User: One isoleucine of the target, phosphoribosylpyrophosphate synthetase from Flavobacteriaceae, lies against two helices of this minibinder. How do substitutions in the binder change the fit there and nearby?

Target: MNYDTLSEAVTDLQKRGYIEDHNLQSDCIECKSLDYKMYIDQFEIDEMHRFEGASNPDDSSILFAISSDSFKLKGLLVDAYGAYADPLNIEMIQKLKYKALS

Starting binder: QSLSRSSKTLLAILMALFAVKNGEDDEAIEEALEFAKRFGNPKSMKKILKHLSKSKSGKPTRKLVALLRKIIKKQ

Backbone model:
């Protein structure tokens, strides 16, 4: 909500207990280190943050802080959409992110 | 750095779920979901809807399910 950079957000969220790292999959999120998958009915999104590249919007990233009562955990999901991203993906995120970041 | 259409679909739905939770306007959410349907993976969208439909979560999940069903039916 008040972060200037992705690194700042990750550090602060980890201090607030969001310590497990997740990767996006086709229909779930995955934590490889603890070898589990969570489907969308198994977690909640507590926070969403977007960070644009300073000189190139293709370096944008999105960060979710997630929690799960059933898995008894909190963690992060980071996805970098700028670097090699399809331009339509960036447009889709902009339609939602600007509305959701308030 | 995997940027599959299936990953884009799940991402859009996660953003939509957060938007519903925060009381965003239904039309804005529907526009984003239409975009995800158009450029995402329809199989992934249906699978995610199936998981959401099994959820006992509260009002935001039920609202997202309704919006997703509407978007999928518009074929």
């Amino acid at each position: 909500m008040n972060y200037d950079t992705l690194s700042e957000a990750v550090t602060d969220l980890q201090k607030r207990g969001y310590i497990e790292d997740h990767n996006l999959q086709s229909d779930c999120i995955e934590c490889k280190s603890l070898d589990y998958k969570m489907y969308i009915d198994q977690f909640e999104i507590d926070e969403m943050h977007r960070f644009e590249g300073a000189s190139n919007p293709d370096d944008s990233s999105i960060l979710f802080a997630i929690s799960s009562d059933s898995f008894k955990l909190k963690g992060l999901l980071v996805d970098a959409y700028g670097a090699y991203a399809d331009p339509l993906n960036i447009e889709m995120i902009q339609k939602l992110k600007y509305k959701a970041l308030s | 750095q995997s940027l599959s259409r299936s990953s884009k679909t799940l991402l859009a739905i996660l953003m939509a779920l957060f938007a519903v939770k925060n009381g965003e306007d239904d039309e804005a959410i529907e526009e984003a979901l239409e975009f995800a349907k158009r450029f995402g993976n329809p199989k992934s969208m249906k699978k995610i809807l199936k998981h959401l439909s099994k959820s006992k979560s509260g009002k935001p999940t039920r609202k997202l399910v309704a919006l997703l069903r509407k978007i999928i039916k518009k074929q």

Expert: That is the target's Ile40, beside the binder's first and third helices. All structures and binding changes here are computed, with no measurement to confirm them.

User: Take Ser7Gln, Leu10Phe and Met15Ile in the first helix. Ser7 grazes the target's Leu24 and Gln25, Leu10 meets Leu24, Asp27 and Cys28, and Met15 meets Met48, Ile62, Ile93 and Leu96.

Expert: Predicted affinity increases, making this the best design so far. Gln7 hydrogen-bonds to the target's Leu24 backbone, Phe10 also reaches Ser26 and Ile40, and Ile15 gives up Ile93. The bond and the broader ring may both help.

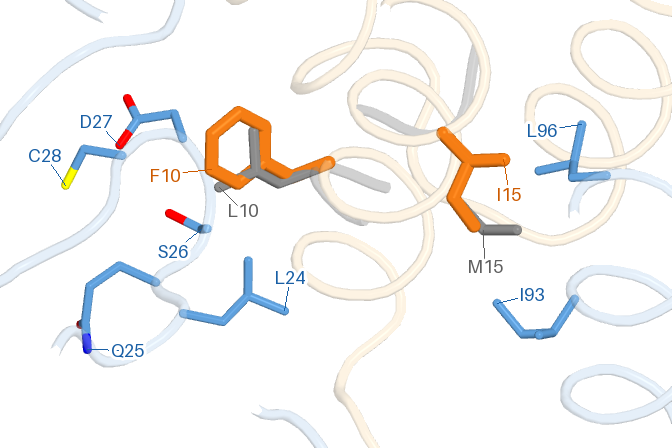
Leu10Phe and Met15Ile near the target's Leu24, Cys28 and Leu96, with old side chains gray, new ones orange and target residues blue. Here and below, any dashes link polar atoms that lie close in one sampled model; only those that persist from model to model count as bonds in the text.

User: Building on that, what about Phe18Ile, Phe35Tyr and Ile48Pro? Phe18 lies on the target's Ile45, Glu47 and Met48, Phe35 on Leu88, Glu91 and Met92, and Ile48 on Ile40.

Expert: Predicted binding hardly moves, so they are not kept. Ile18 trades the target's Glu47 for Phe64, Tyr35 moves to Asn89, and Pro48 only brushes Ile40. Position 18 apparently can do without a ring.

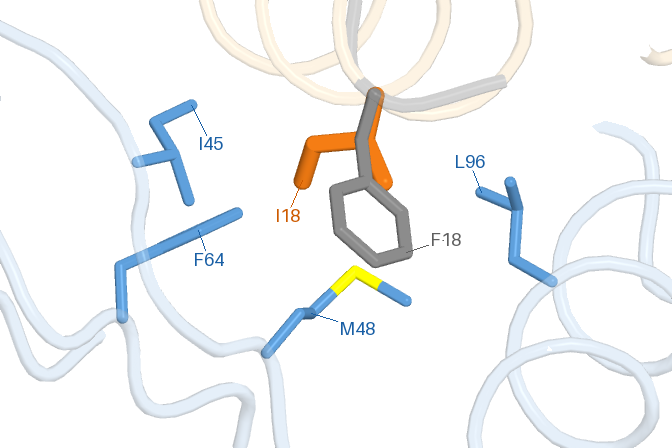
Phe18Ile near the target's Ile45, Met48 and Phe64, with the old binder overlaid on the new pose.

User: And Phe10Ile, Leu14Ser and Ala32Phe? Phe10 spans the target's Leu24 loop and Ile40, Leu14 nestles among Ile40, Phe43, Ile45 and Phe64, and Ala32 touches Leu96.

Expert: This is a far poorer predicted binder. The pose shifts, and although Ile10 keeps its partners and Phe32 gains some, Ser14 loses the target's Ile45 and Phe64. A small polar side chain probably underfills that hydrophobic pocket.

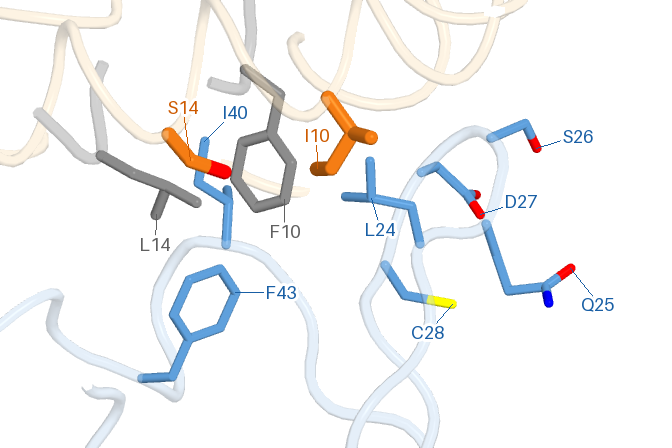
Phe10Ile and Leu14Ser near the target's Leu24, Ile40 and Phe43.

User: What about Phe10Trp, Ala12Gly and Phe39His? Phe10 covers that loop, while Ala12 touches the target's Met92 and Phe39 its Leu88.

Expert: Predicted affinity decreases sharply. Trp10 hydrogen-bonds to the loop's backbone, but the binder shifts and Gly12 and His39 have no lasting partners. The binder's Gln7 loses its hydrogen bond and its Leu14 leaves the target's Ile40, perhaps displaced by the larger ring.

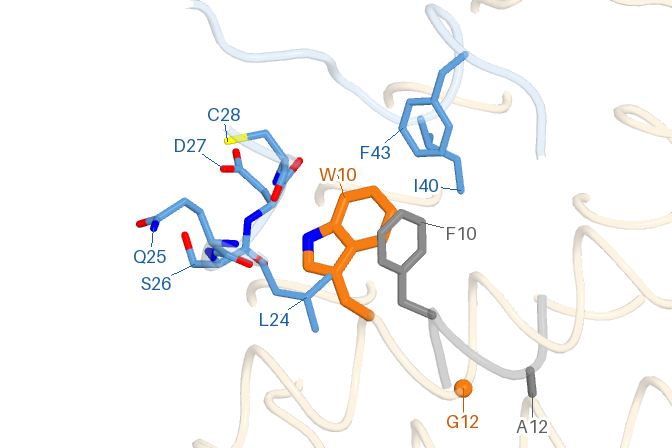
Phe10Trp and Ala12Gly, with the target's Gln25, Ser26 and Ile40.

User: Suppose Phe10Trp comes with Leu3Trp and Ala12Val, where Leu3 only skims the target's Leu24, Asp79 and Asn89?

Expert: That is computed to be highly unfavorable. Trp3 finds the target's Tyr81 and Tyr84, and Val12 keeps Met92. Yet the binder's Gln7 and Leu14 suffer the same losses as before, suggesting that Trp10 crowds its neighbors.

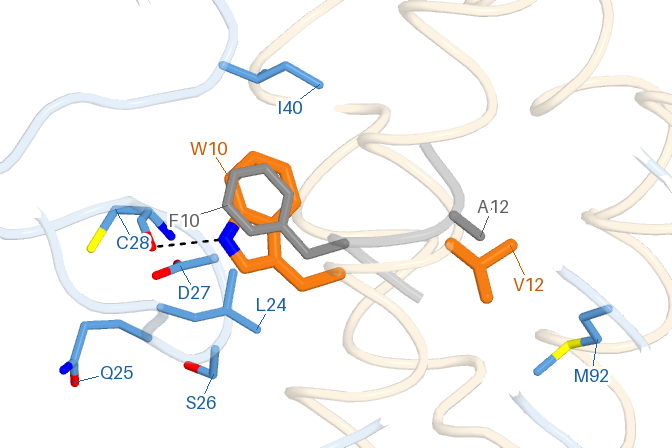
Phe10Trp and Ala12Val near the target's Cys28, Ile40 and Met92.

User: How about Phe10Arg, Leu11Tyr and Phe35Asp? Besides Phe10's loop contact, these involve Leu11 against the target's Phe64 and Tyr81, and Phe35 against Leu88, Glu91 and Met92.

Expert: They are predicted to be severely damaging, and no reliable bound arrangement emerges. Putting charges on largely nonpolar contacts is a plausible cause.

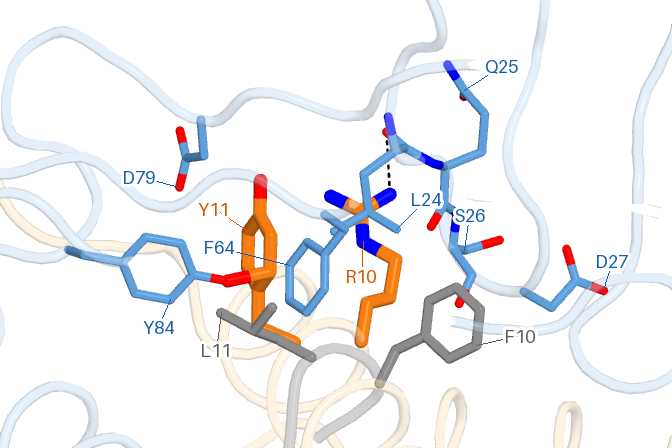
Phe10Arg and Leu11Tyr, with the target's Leu24, Asp27 and Phe64.

User: And Leu17Met with Phe18Tyr? Leu17 touches the target's Ile40, and Phe18 the Ile45 strand.

Expert: The pair is predicted to be tolerated, without a gain worth keeping. Met17 adds the target's Ile45, and Tyr18 retains the old ring's partners. Both likely preserve the nonpolar cover.

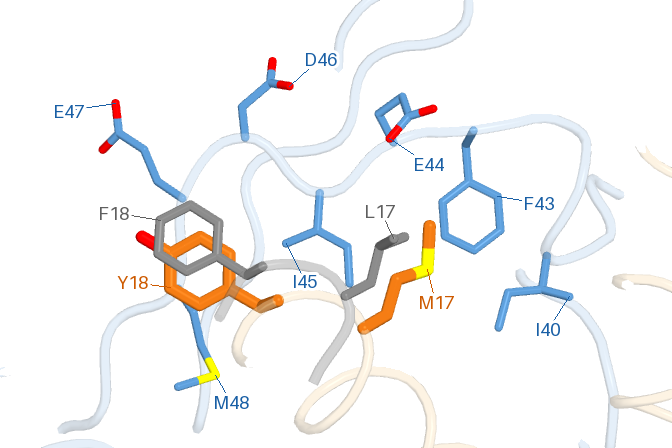
Leu17Met and Phe18Tyr near the target's Ile40, Ile45 and Met48.

User: What of Ala19Leu, Phe39Ile and Ile48Leu? Ala19 has no stable partner, Phe39 touches the target's Leu88, and Ile48 its Ile40.

Expert: This mutant is predicted to diminish binding. Leu19 and Ile39 make no lasting contact, and Leu48 moves from the target's Ile40 to Asp27. Lost hydrophobic contact could matter, though Pro48 largely left Ile40 without a net predicted cost.

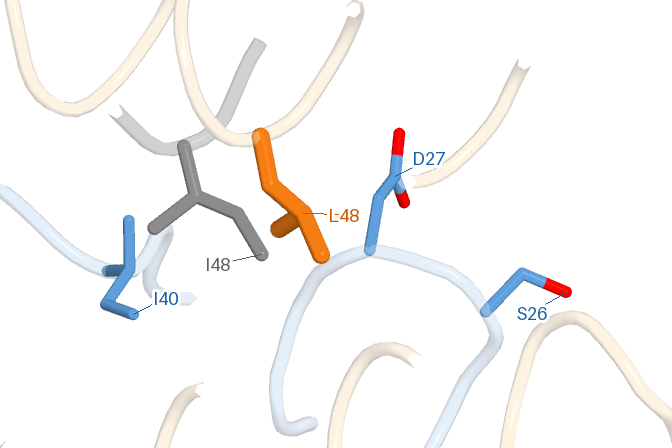
Ile48Leu near the target's Ser26, Asp27 and Ile40.

User: Consider Phe18Met and His51Phe. Phe18 rests along the target's Ile45 strand, and His51 against its Tyr39.

Expert: Predicted affinity decreases. Met18 keeps the same partners and Phe51 adds the target's Asp41, so the contacts offer no clear explanation. A nonpolar ring may be a poor neighbor for that carboxylate.

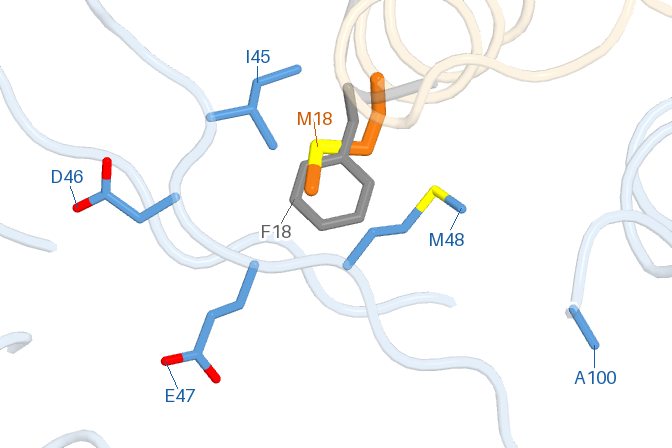
Phe18Met near the target's Ile45, Glu47 and Met48.

User: What about Leu3Lys and Ser57Asn, both in loops? Leu3 just skims the target, and Ser57 has no steady partner.

Expert: They are computed to be neutral and are left behind. Lys3 forms a salt bridge with the target's Asp79 and a hydrogen bond to Ala80's backbone, while Asn57 bonds to Asp41's backbone. Such peripheral bonds may barely repay the water they displace.

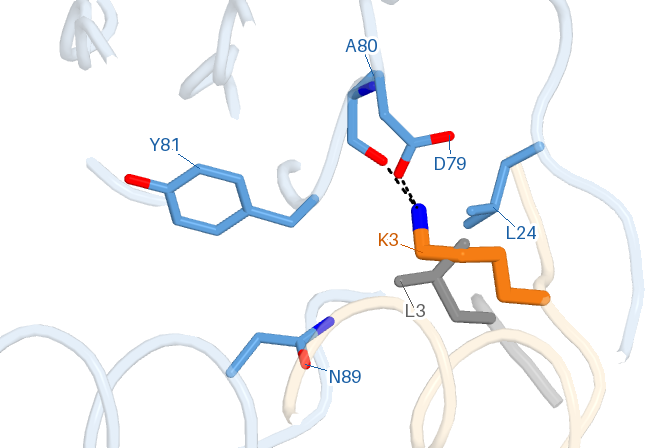
Leu3Lys near the target's Asp79 and Ala80.

User: And Gln7Glu, Ile13Leu and Leu14Ile? Gln7 bonds to the target's Leu24 backbone, Ile13 grazes Ile40, and Leu14 fills the pocket beside Ile40.

Expert: The result is a poorer predicted binder. Leu13 changes little, but Glu7 loses the hydrogen bond and Ile14 loses the target's Ile40. Glutamate cannot donate a bond as glutamine does, and isoleucine's earlier branch may fit the pocket less well.

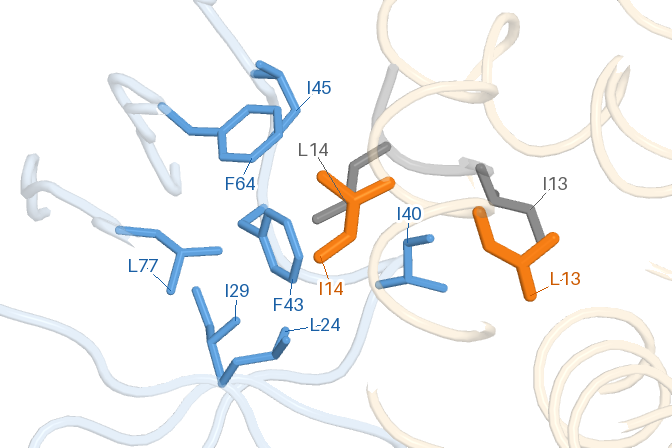
Ile13Leu and Leu14Ile near the target's Ile40, Phe43 and Phe64.

User: How do Leu14Lys and Phe18Trp fare, replacing the residues in that pocket and on the target's Ile45 strand?

Expert: They are predicted to diminish binding greatly. Lys14 bonds to the backbone of the target's Ile40 and Phe43 but loses Phe64, and Trp18 trades Glu47 for Ala100. The binder's Lys21 also loses its bond to the target's Ile45. Burying a charge is probably costly, though tryptophan's bulk may contribute.

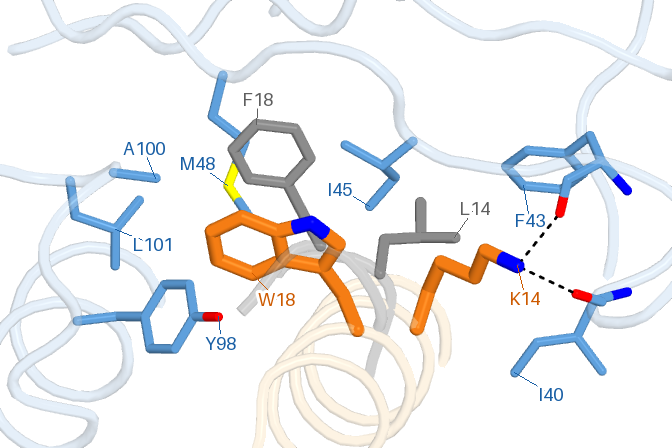
Leu14Lys and Phe18Trp near the target's Phe43, Ile45 and Ala100.

User: What about His51Arg and Lys63Arg? His51 touches the target's Tyr39, while Lys63 has no lasting contact.

Expert: Predicted affinity is essentially unchanged, so neither is kept. Arg51 adds a salt bridge to the target's Asp41, and Arg63 stays unengaged. The binder's Ala32 and Phe35 lose contacts, possibly offsetting the bridge.

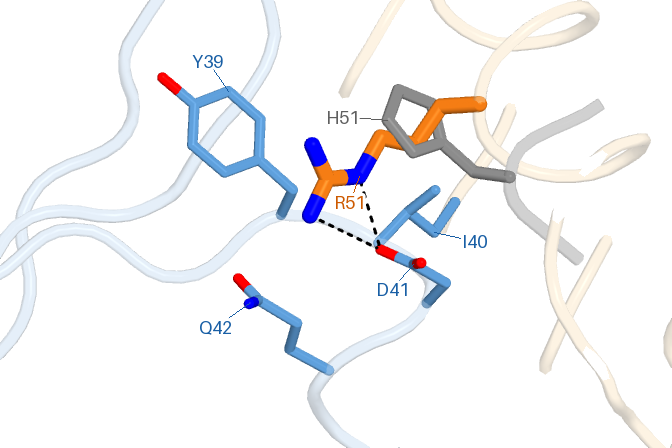
His51Arg near the target's Tyr39 and Asp41.

User: Take Phe10Lys, Glu31Leu and Phe35Gln. Phe10 covers the target's Leu24 loop, Glu31 forms a salt bridge with Lys95, and Phe35 lies against Met92 and its neighbors.

Expert: This is computed to be strongly unfavorable, with no dependable placement of the binder. Removing both rings and a charge pair may leave too little to hold it.

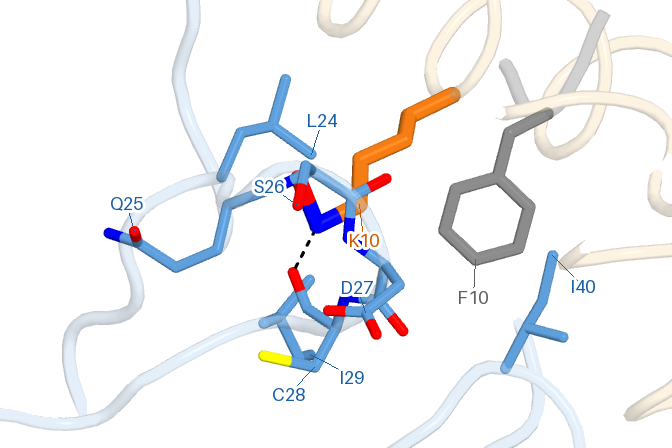
Phe10Lys near the target's Leu24, Asp27 and Ile40.

User: And Phe10Ile, Ala19Val and Lys21Tyr? Phe10 sits on that loop, Ala19 is unengaged, and Lys21 bonds to the target's Ile45 backbone.

Expert: Predicted affinity decreases steeply, and the bound pose is too uncertain to read. Both Phe10Ile mutants fare badly, hinting that the ring matters, but losing Lys21 could also contribute.

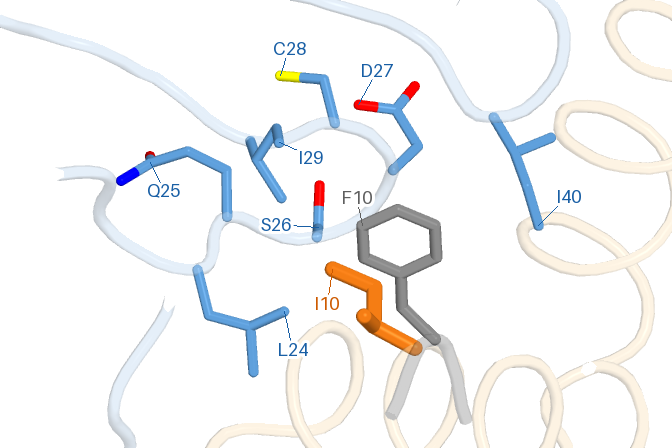
Phe10Ile near the target's Leu24, Cys28 and Ile40, with the mutant overlaid on the earlier design's pose.

User: What about Lys8Ile, Ala12Tyr and His51Arg? Lys8 forms a salt bridge with the target's Asp86, Ala12 touches Met92, and His51 touches Tyr39.

Expert: Together they are predicted to boost binding, giving a new best design so far. Arg51 pairs with the target's Asp41, while Ile8 and Tyr12 only brush Tyr84 and Ala85. The binder's Ile15 gains the target's Ile93, and its Ala19 gains Leu96. Since His51Arg brought no predicted gain earlier, positions 8 and 12 may contribute, perhaps by reseating the helix.

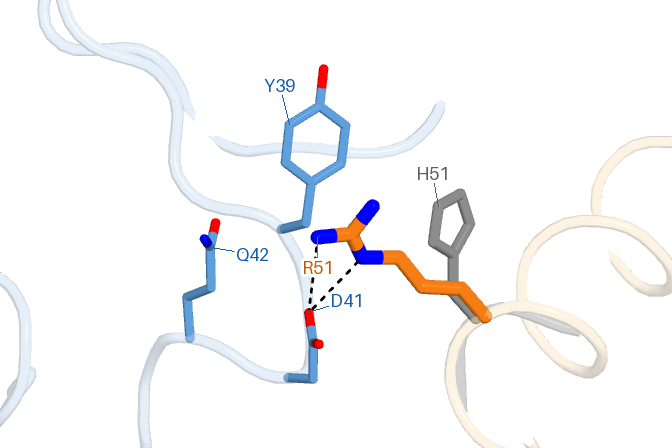
His51Arg near the target's Tyr39 and Asp41, with the old binder overlaid on the new pose.

User: From there, what about Gln1Ser and Lys37Phe? Neither old residue holds steady contact with the target.

Expert: The pair is predicted to be advantageous, and this becomes the best design so far. Neither new residue engages the target either, so the contacts do not explain it.

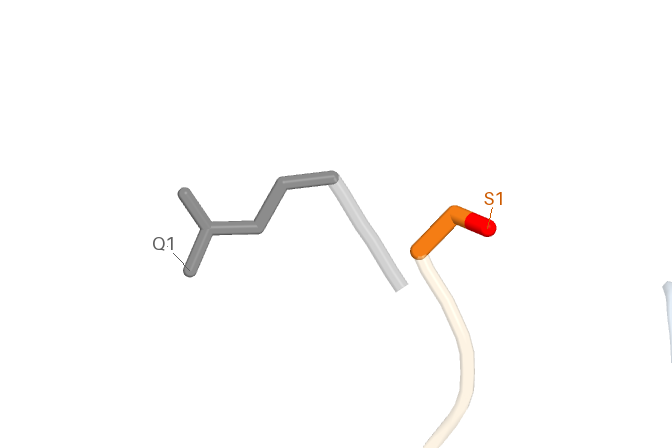
Gln1Ser, with no target residue close enough to draw.

User: And Phe10Gln, Phe18Tyr and Ser55Gln? Phe10 spans the target's Leu24 loop and Ile40, Phe18 lies on the Ile45 strand, and Ser55 touches Asp41.

Expert: It is a much poorer predicted binder. Tyr18 and Gln55 keep their partners, but Gln10 loses the target's Ser26, Cys28 and Ile40. With Tyr18 tolerated earlier, the missing ring at position 10 is the likeliest cause.

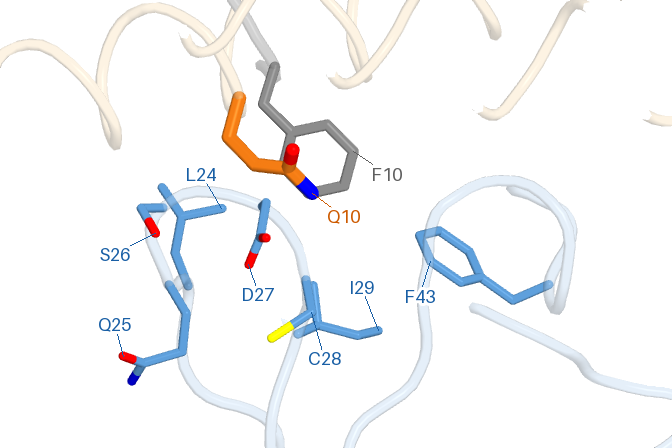
Phe10Gln near the target's Leu24, Asp27 and Cys28.

User: Which design comes out best overall?

Expert: The one carrying Gln1Ser, Ser7Gln, Lys8Ile, Leu10Phe, Ala12Tyr, Met15Ile, Lys37Phe and His51Arg. It is a far better predicted binder than the start, with a confidently modelled interface in which Tyr12 now hydrogen-bonds to the target's Asn89 and touches Ile93.

Final binder: SSLSRSQITFLYILIALFAVKNGEDDEAIEEALEFAFRFGNPKSMKKILKRLSKSKSGKPTRKLVALLRKIIKKQ

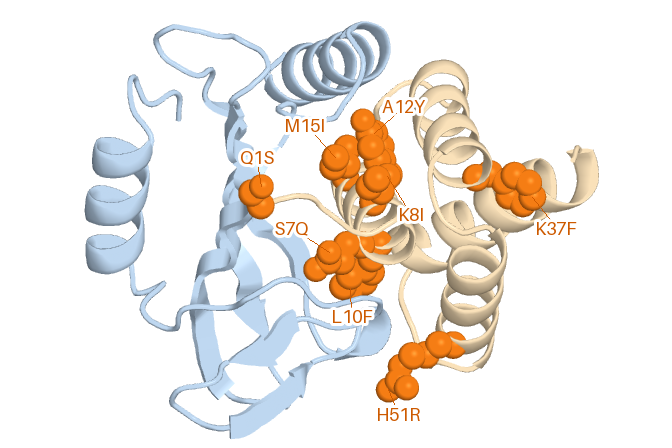
The final complex, with the target pale blue, the binder pale orange and side chains that differ from the start as orange spheres.

User: So what does this target want from a binder?

Expert: The predictions favor a hydrophobic face on the first helix, with Phe10 spanning the target's Leu24 loop and Ile40, and Leu14 among Ile40, Phe43, Ile45 and Phe64. Every mutant replacing either fares worse, though always with other substitutions present. The binder's Leu11 and Ile15 extend that face, while positions 17 and 18 accept some variety in mostly nonpolar side chains.

Around the rim, the favored design places Gln7 and Lys21 against target backbone, Tyr12 and Phe35 by the target's Asn89, Glu31 by its Lys95, and Arg51 by its Asp41. The predictions discourage polar or charged side chains at positions 10 and 14, tryptophan or isoleucine at 10, and relying on extra peripheral salt bridges alone.